# Designing a minibinder against 8-oxo-dGTP diphosphatase, mutation by mutation

The target is 8-oxo-dGTP diphosphatase from Hyphomicrobiales.

Target sequence: MKSDRRNLAEPSLAAGGVVLRSGAAPHVAIVRLRKRNQWVLPKGKLDAGETPRQAAEREVLEETGHRVMVHEFIGTLAYNTGGRSKVVHFWRMEATDEPTLPLMDDVKEVAWLPLEVAVERLSRGYEQAFLSHVGPLALQAATDAVSDREGPRREPPAPPPPAPPPVTAVQRFWRWLGGG

Starting binder: MSEEKKEMAREYALEIVRQFLGDPDKTEILAIEEKVVNGEEFVVVYYRNENGNQFIVMRWEDVEEFNEKQ

This is the structural model for those sequences.
């Protein structure tokens, strides 16, 4: 097999959260990175042995300092950088009121903002587009969950495909994609 | 959204599926919507596969780049 090896040798799969803080007017988390002083959605690459959902939970804890309840899968963002396609899976999450960890060195601060303000503050257009698209769905889902003990509920998209293992296990990733 | 742009977006979305998400032959494109944020164009592609209904948000710039290399 000698097709485009960039995607096989260096998979760029990450996971993160659309994180809501409880309350009458839920606020969305975004984080400011020290490098380049950019506002981004909390996300990161998978560690060895993690599912994308597990990575999303860990990355949000690390980057915001808040433990979260991870709810449904909410969407996928794809974009190119450096000649490589990147894919990020996001879950809707509910953060606790109190942080339990200090911020990581590479995170300058966390902001909890109304959806529209968070979208405007994000430094990257593709994250603005993603959050503007999924944010209303996340807010609606959080509202429905508060009032919905026995009633109908909105079904999220199906769970994302299983995460490939770390980069060092590229062959398992290849088989998962059906690269026969 | 023009039919030409939809066709370009469809082709790119199926390539993303092939690289990251599954089997493009088992993937059904349900709808394609454009979105503009701060003057930049994005595309939302809705699709169905063995994992159910899903969507991808993509940059139009990336769709164009892919199709220019065809």

Nothing here was tested at the bench: the structures and the binding effects all came out of calculations.

## Strand 1, the first helix and the edge of strand 2

After K35R, the binder was predicted to hold on to the target more loosely than the best design so far does, which at this point was the starting design. Lys35 sits on the binder's first strand, where it packed against the target's Ala129 and His133. Arg35 lost Ala129 and only grazed His133, and the whole pose shifted. The likely reason is size: arginine's bulkier head group may suit this small patch less well than lysine's. The mutation was dropped, so Lys35 stayed.

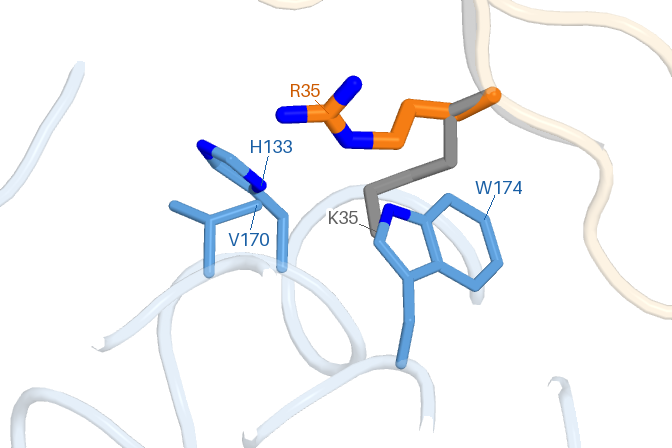
Close-up of K35R, with the old side chain in gray, the new one in orange and target residues, including His133, in blue. Only one of the repeated predictions is pictured each time, with dashes for its possible hydrogen bonds; the text goes by what most predictions agree on, which may be fewer bonds.

Versus the best design so far, F20M + F42L was predicted to bind about equally well. Phe20, on the binder's first helix, had packed on the target's Ser85 and Val87; Met20 reached Leu8, Pro11, Ser12, Leu13 and Val87 instead. Phe42, on strand 2, had covered Gly125, Tyr126 and Ala129, and Leu42 kept only Ala129. Binder residues Glu15, Ile16 and Gln19 all picked up Leu8, while Lys35 let go of Ala129. Gains around the helix may have offset losses around the strands, but the pair can't be split into separate effects. Neither mutation was kept.

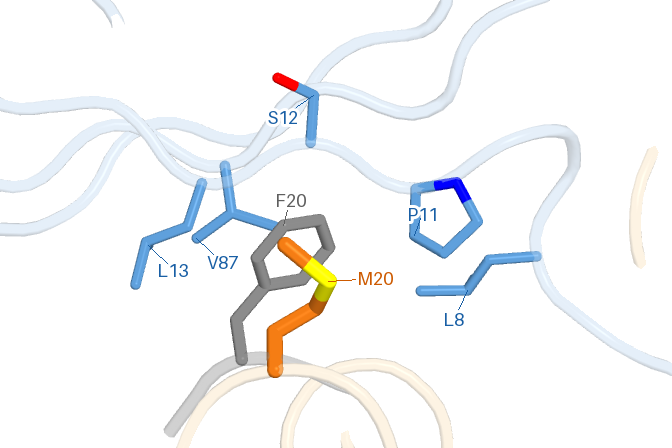
Close-up of F20M near the target's Leu8, Pro11, Ser12, Leu13 and Val87.

Regarding the target, the E40Q variant was predicted to be a worse binder than the best design so far. Glu40 is on the binder's second strand and made only glancing contact with the target's Gly125. Gln40 touched Gly125 just as lightly and brushed Gln128 too, while the binder's Gln19 gained packing on Pro11. Nothing in those contacts explains the drop. The mutation did remove a negative charge, but how that would weaken binding isn't visible here. Glu40 stayed.

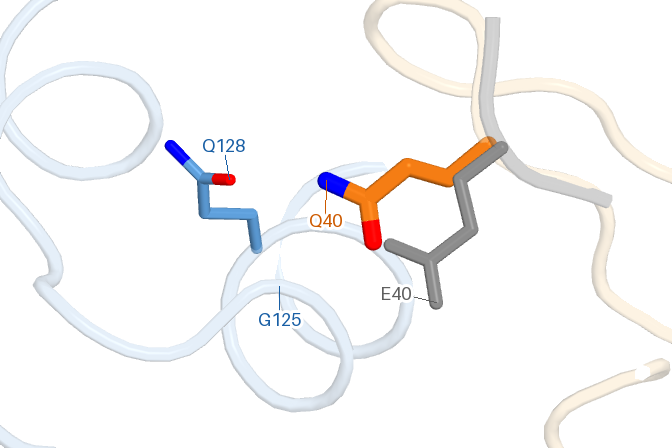
Close-up of E40Q beside the target's Gly125 and Gln128.

When V37I + E40Q was modeled, the complex with the target was predicted to be destabilized relative to the best design so far. Val37, on strand 1, packed on the target's Ala129, and the slightly larger Ile37 did the same. Gln40 still only skimmed Gly125, and Lys35 lost its packing on Ala129. Since E40Q alone was also predicted to be worse, it may account for much of this; what Ile37 does by itself remains unknown. Val37 and Glu40 were both retained.

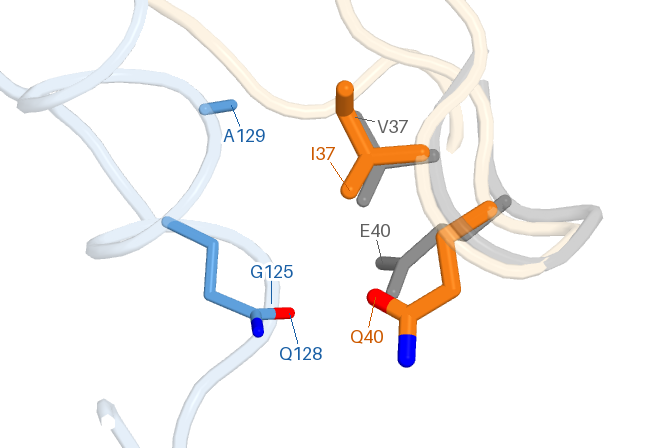
Close-up of V37I + E40Q, with the target's Gly125, Gln128 and Ala129.

After F20Y + I56Y, the binder was predicted to hold on to the target far more loosely than the best design so far does. Tyr20 kept the target's Val87 and gained Pro11, but lost Ser85. Ile56, on the binder's third strand, had only grazed Thr76 and Ala78, whereas Tyr56 packed properly on Thr76. On paper that is a fair trade, so the contacts don't explain such a large fall, and the pair doesn't say which tyrosine was responsible. Phe20 and Ile56 both stayed.

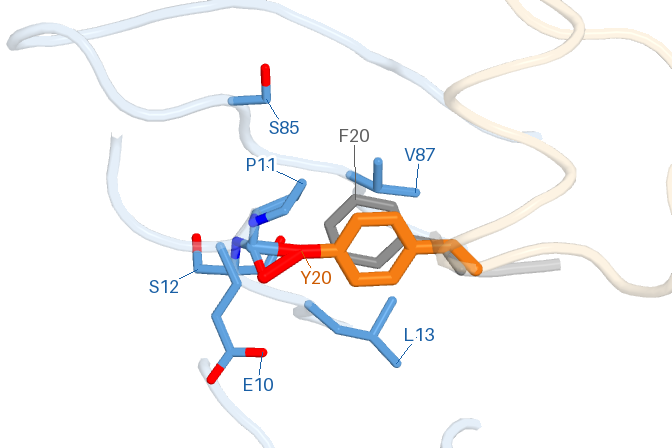
Close-up of F20Y, with target residues including Pro11, Ser85 and Val87.

## The loop after helix 1, and the middle of the sheet

Versus the best design so far, G22F + V44S was predicted to bind far worse. Gly22, in the loop after helix 1, had no steady contact with the target, and Phe22 found the target's Pro165. Val44, on strand 2, packed on His133, and Ser44 still did. There were even gains elsewhere: the binder's Phe55 reached Phe130, Val57 reached Ala129, and Asp62 added a hydrogen bond to Asn80. This is a useful warning that more contacts need not mean a better prediction, since the listed changes leave the fall unexplained. Neither mutation was carried forward.

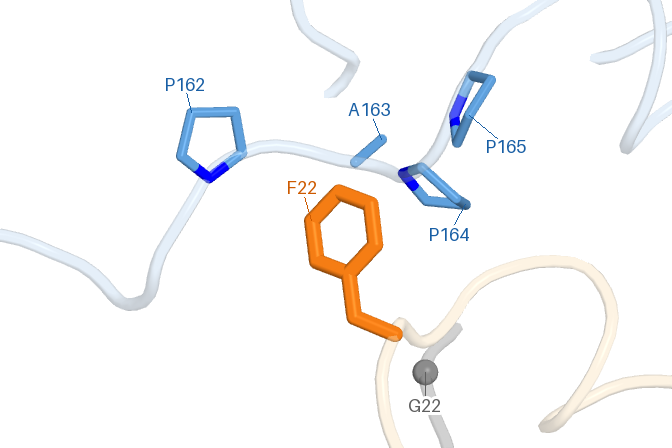
Close-up of G22F near the target's Pro162, Ala163, Pro164 and Pro165.

Regarding the target, the F20Q variant was predicted to be about as good a binder as the best design so far. Here position 20 changed alone. Phe20's packing on Ser85 was lost and that on Val87 was kept, while Gln20 packed on Pro11 and its side chain hydrogen-bonded to that residue's backbone. The new polar contact may have made up for the lost aromatic surface, which would mean this spot can tolerate a polar side chain. A tie doesn't replace the best design so far, so Phe20 remained.

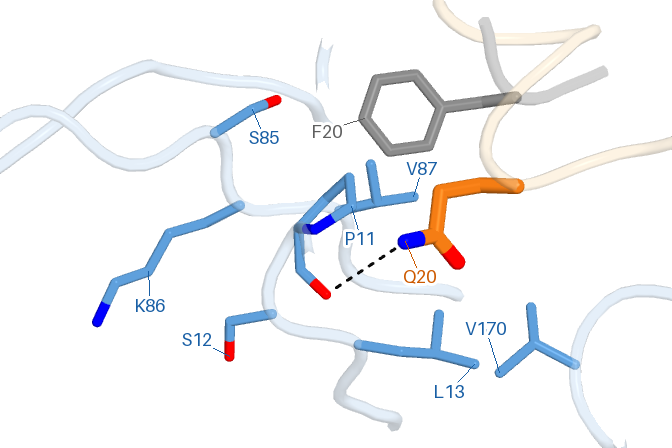
Close-up of F20Q, with the target's Pro11, Ser12 and Val87 among the residues drawn.

When Y46E + I56Y was modeled, the complex with the target was predicted to be strongly destabilized relative to the best design so far. Tyr46, on strand 2, had hydrogen-bonded to the target's His133; Glu46 made no steady contact. Tyr56 packed on Thr76 and Ala78, and the binder's Val57 gained Ala129. I56Y has now appeared in two mutants with large predicted losses, which makes it suspect, but it came with a partner both times. Tyr46 and Ile56 were kept.

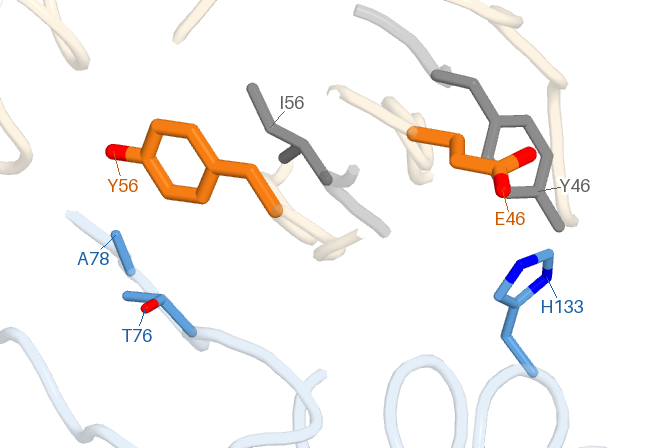
Close-up of Y46E + I56Y, with the target's Thr76, Ala78 and His133.

After V44L + Q54L, the binder was predicted to hold on to the target more loosely than the best design so far does. Leu44 still packed on the target's His133, as Val44 had. Gln54, on strand 3, had no steady contact, and Leu54 gained one with Phe73. A greasy side chain meeting an aromatic ring sounds like an improvement, yet the prediction went the other way, and the contacts don't show why. Both mutations were discarded.

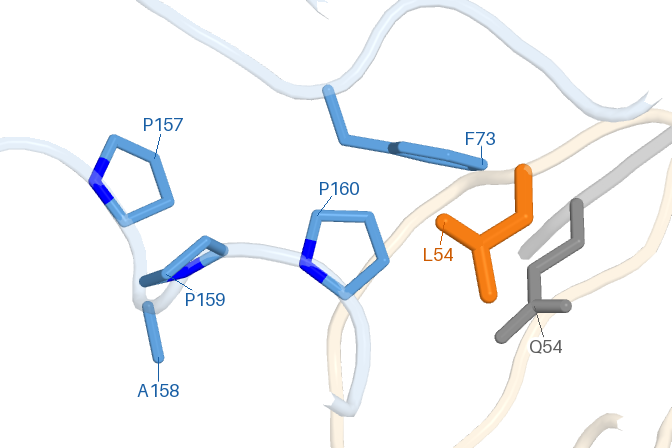
Close-up of Q54L, with the target's Phe73 and nearby prolines.

## Helix 1 with strand 2, and Arg59

Versus the best design so far, F20T + V44S was predicted to bind worse. Thr20 packed on the target's Val87 and His89, while Ser44 lost its hold on His133. Lys35 also came away from both Ala129 and His133. Phe55 gained Phe130 and Asp62 gained a hydrogen bond to Asn80, but neither was enough to compensate. Two smaller, more polar side chains probably covered the target's surface less well, though the pair doesn't show which one mattered more. Phe20 and Val44 stayed.

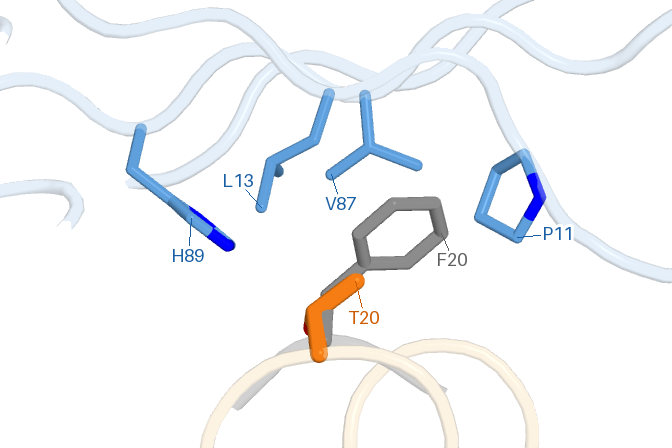
Close-up of F20T, with the target's Pro11, Leu13, Val87 and His89.

Regarding the target, the F20L + R59N variant was predicted to be a worse binder than the best design so far. Leu20 packed on the target's Pro11 and Val87. Arg59, on strand 3, had been doing a lot: packing on Tyr79 and Tyr126, with its side chain hydrogen-bonded to the backbone of Asn80. Asn59 merely brushed Ala78. The binder's Ile16 gained Leu8, and Arg18 moved against the target's Arg5, putting two like charges close together. The shorter asparagine probably couldn't replace arginine's reach, although Leu20 may have contributed. Neither mutation was kept.

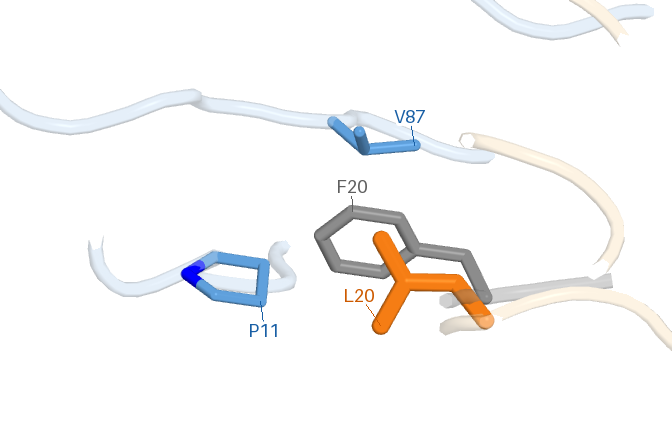
Close-up of F20L beside the target's Pro11 and Val87.

When F20H + V44A was modeled, the complex with the target was predicted to be destabilized relative to the best design so far. His20 packed on the target's Pro11 and Val87, so the helix kept some grip. Ala44 lost His133, and Lys35 lost that same residue. Alanine is probably too small to fill valine's place there, but His20 can't be cleared of blame. The design went back to Phe20 and Val44.

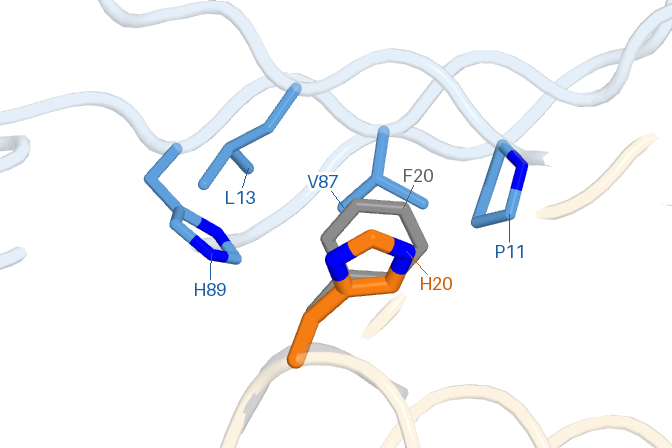
Close-up of F20H, with the target's Pro11, Leu13, Val87 and His89.

After V44P + R59W, the binder was predicted to hold on to the target far more loosely than the best design so far does. Pro44 still packed on the target's His133. Trp59, however, only skimmed Asn80 and Tyr126, and Arg59's hydrogen bond to the Asn80 backbone was gone. Tryptophan is large and aromatic but has no positive charge, so it probably couldn't stand in for arginine. Pro44 may have done harm of its own, and the pair leaves that open. Arg59 and Val44 stayed.

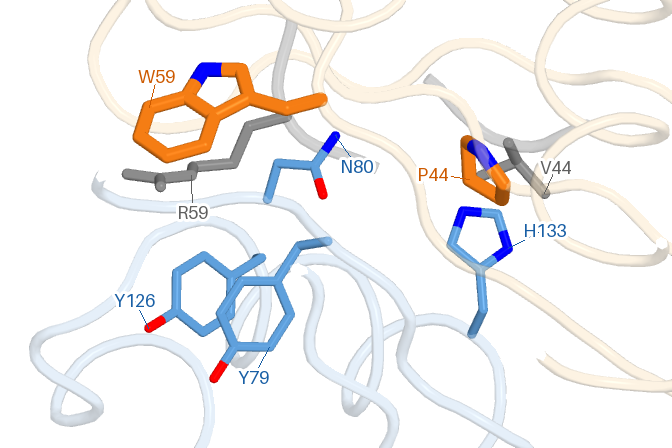
Close-up of V44P + R59W, with the target's Tyr79, Asn80, Tyr126 and His133.

## Helix 2 and the third strand

Versus the best design so far, R18V + D62S was predicted to bind far worse. Residue 18, on helix 1, had no steady contact before or after. Asp62, on helix 2, packed on the target's Asn80, with its side chain hydrogen-bonded to that residue's backbone. Ser62 kept that bond, added one from its own backbone to Asn80, and packed on Tyr79 as well. The losses were elsewhere: Lys35 left Ala129 and His133, and Arg59 gave up its side-chain bond to Asn80's backbone, gaining only a backbone-to-backbone bond with Ala78. Those losses may explain the fall better than anything at position 62 itself. Both original residues were retained.

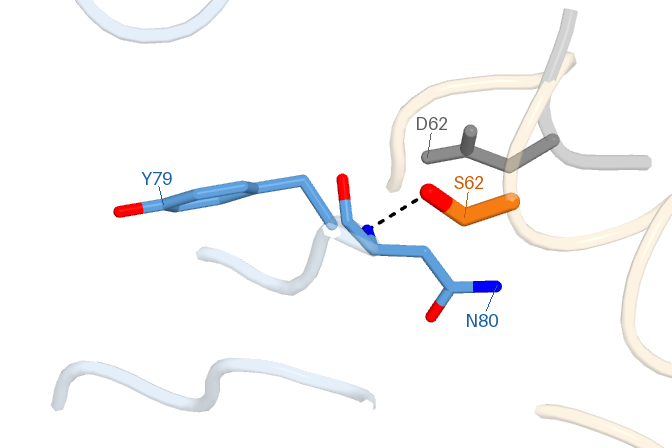
Close-up of D62S, with the target's Tyr79 and Asn80.

Regarding the target, the V44K + F55L variant was predicted to be a far worse binder than the best design so far. Lys44 still packed on the target's His133. Phe55, on strand 3, had packed on Gly75, His133 and Val134; Leu55 kept only His133, but formed a backbone-to-backbone hydrogen bond with Thr76. Lys35 lost both Ala129 and His133, while Asp62 gained a hydrogen bond to Asn80. A second lysine close to His133 may have repelled Lys35, since both carry positive charge. Neither mutation was carried forward from this pair.

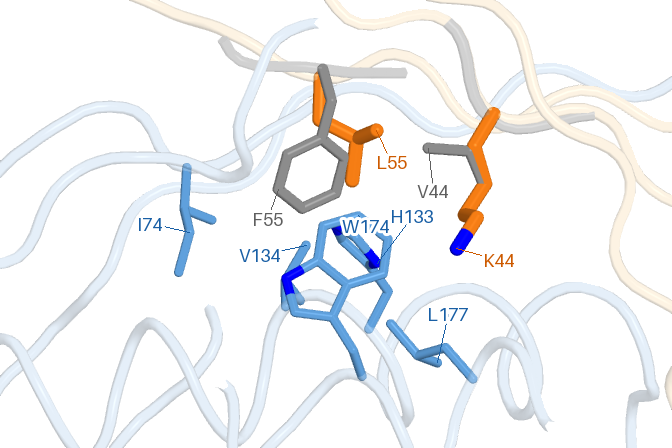
Close-up of V44K + F55L, with target residues including Ile74, His133 and Val134.

When F55L was modeled, the complex with the target was predicted to be stabilized relative to the best design so far. With Val44 in place, Leu55 packed on the target's Gly75 and Val134 and formed the backbone bond with Thr76, giving up only Phe55's packing on His133. The smaller, still greasy leucine may simply fit this strand better. The result also points to V44K as the likely problem in the previous pair. F55L was kept, and the design carrying Leu55 became the best so far.

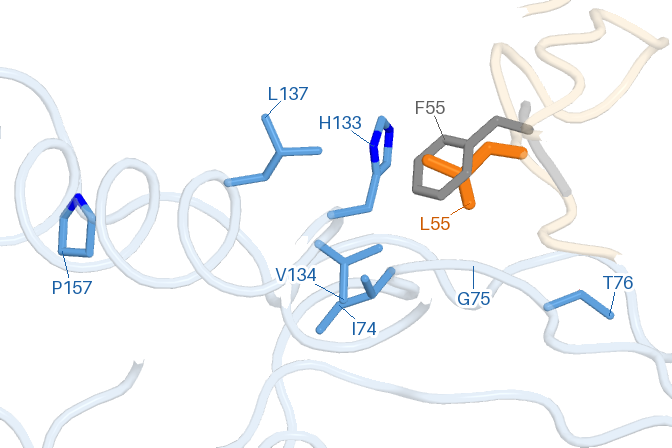
Close-up of F55L, with the target's Gly75, Thr76, His133 and Val134 among the residues drawn.

After D62H, made on top of F55L, the binder was predicted to hold on to the target far more loosely than the best design so far does. In that design Asp62 packed on the target's Tyr79 and Asn80, and its side chain hydrogen-bonded to Asn80's backbone. His62 packed on Tyr79 alone. Arg59 lost its own bond to the Asn80 backbone along with its packing on Tyr126, and Lys35 lost Ser132. Histidine is bulkier and lacks aspartate's negative charge, so it was probably a poor substitute here. Asp62 stayed.

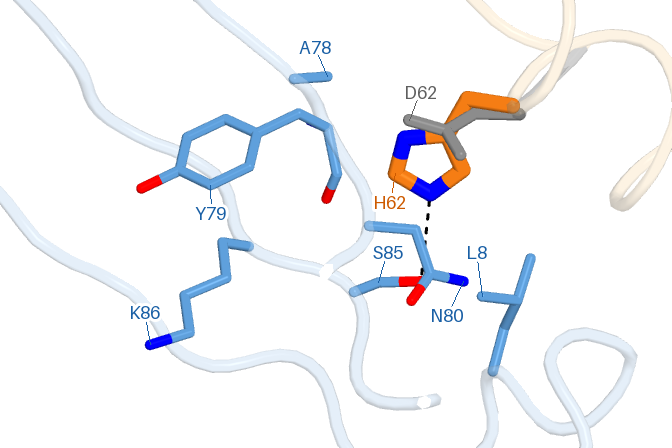
Close-up of D62H, with the target's Tyr79 and Asn80 among the residues drawn.

Versus the best design so far, Y46W + Q54S was predicted to bind better. Trp46 gave up Tyr46's hydrogen bond to the target's His133 and only grazed Leu137. Ser54 packed on Phe73, as Gln54 did in the F55L design. Lys35 lost Ser132 and Leu55 lost Gly75, but the binder's Tyr12, Glu15 and Ile16 all gained packing on Leu8. That new greasy contact at helix 1 may be what helped, though the pair doesn't show which mutation deserves the credit. Both were kept alongside F55L.

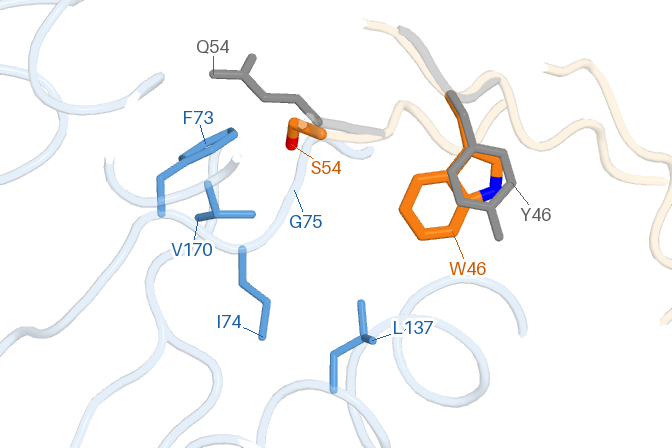
Close-up of Y46W + Q54S, with the target's Phe73 and Leu137 among the residues drawn.

That makes the overall best design the starting binder plus F55L, Y46W and Q54S, predicted to bind far better than the start.

Final binder: MSEEKKEMAREYALEIVRQFLGDPDKTEILAIEEKVVNGEEFVVVWYRNENGNSLIVMRWEDVEEFNEKQ

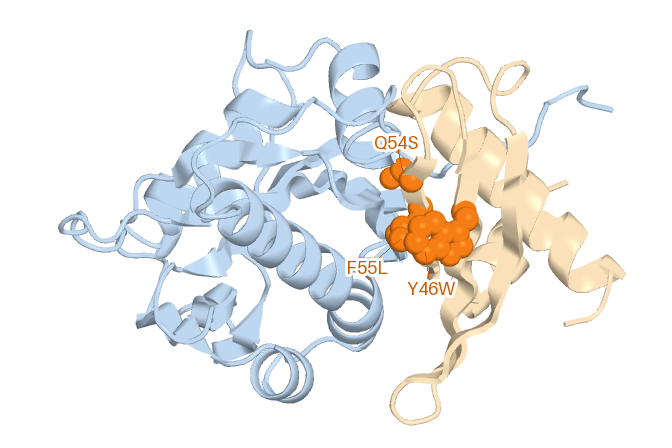
The whole final complex, with the target in pale blue, the binder in pale orange and the side chains that differ from the start as orange spheres.

## What this target wants from a binder

The predictions favor a greasy face on helix 1, set against the target's Leu8, Pro11, Leu13 and Val87. In the final design Phe20 sits at its center, with Tyr12 and Ile16 beside it on Leu8. No replacement for Phe20 was predicted to beat it. Gln20 alone tied, as did Met20 paired with F42L; Tyr, Thr, Leu and His all came in worse mutants, but always with a partner.

Around Asn80, the predictions favor keeping charged side chains that can hydrogen-bond to its backbone: Arg59, which also packs on Tyr79 and Tyr126, and Asp62. Both substitutes tried at each position came with predicted losses, though only D62H was tested alone.

On strand 3, a medium-sized greasy residue is favored at position 55, and leucine over phenylalanine is the clearest single gain. Ile56 is best left alone, since tyrosine there featured in two large predicted losses, albeit never by itself.

Near Ala129 and His133, the predictions favor Lys35 over arginine and Val44 over everything tried: Ser, Leu, Ala, Pro and Lys. The evidence at 44 comes only from pairs, with lysine the most strongly implicated. Glu40 is also worth keeping, even though its contacts don't say why. At position 46, the hydrogen bond to His133 seems dispensable, because tryptophan did without it in a better mutant. Glutamate there is the riskier choice, with the caveat that it was tried only alongside I56Y.

Finally, contact lists deserve some caution: several mutants gained contacts and were still predicted to bind worse.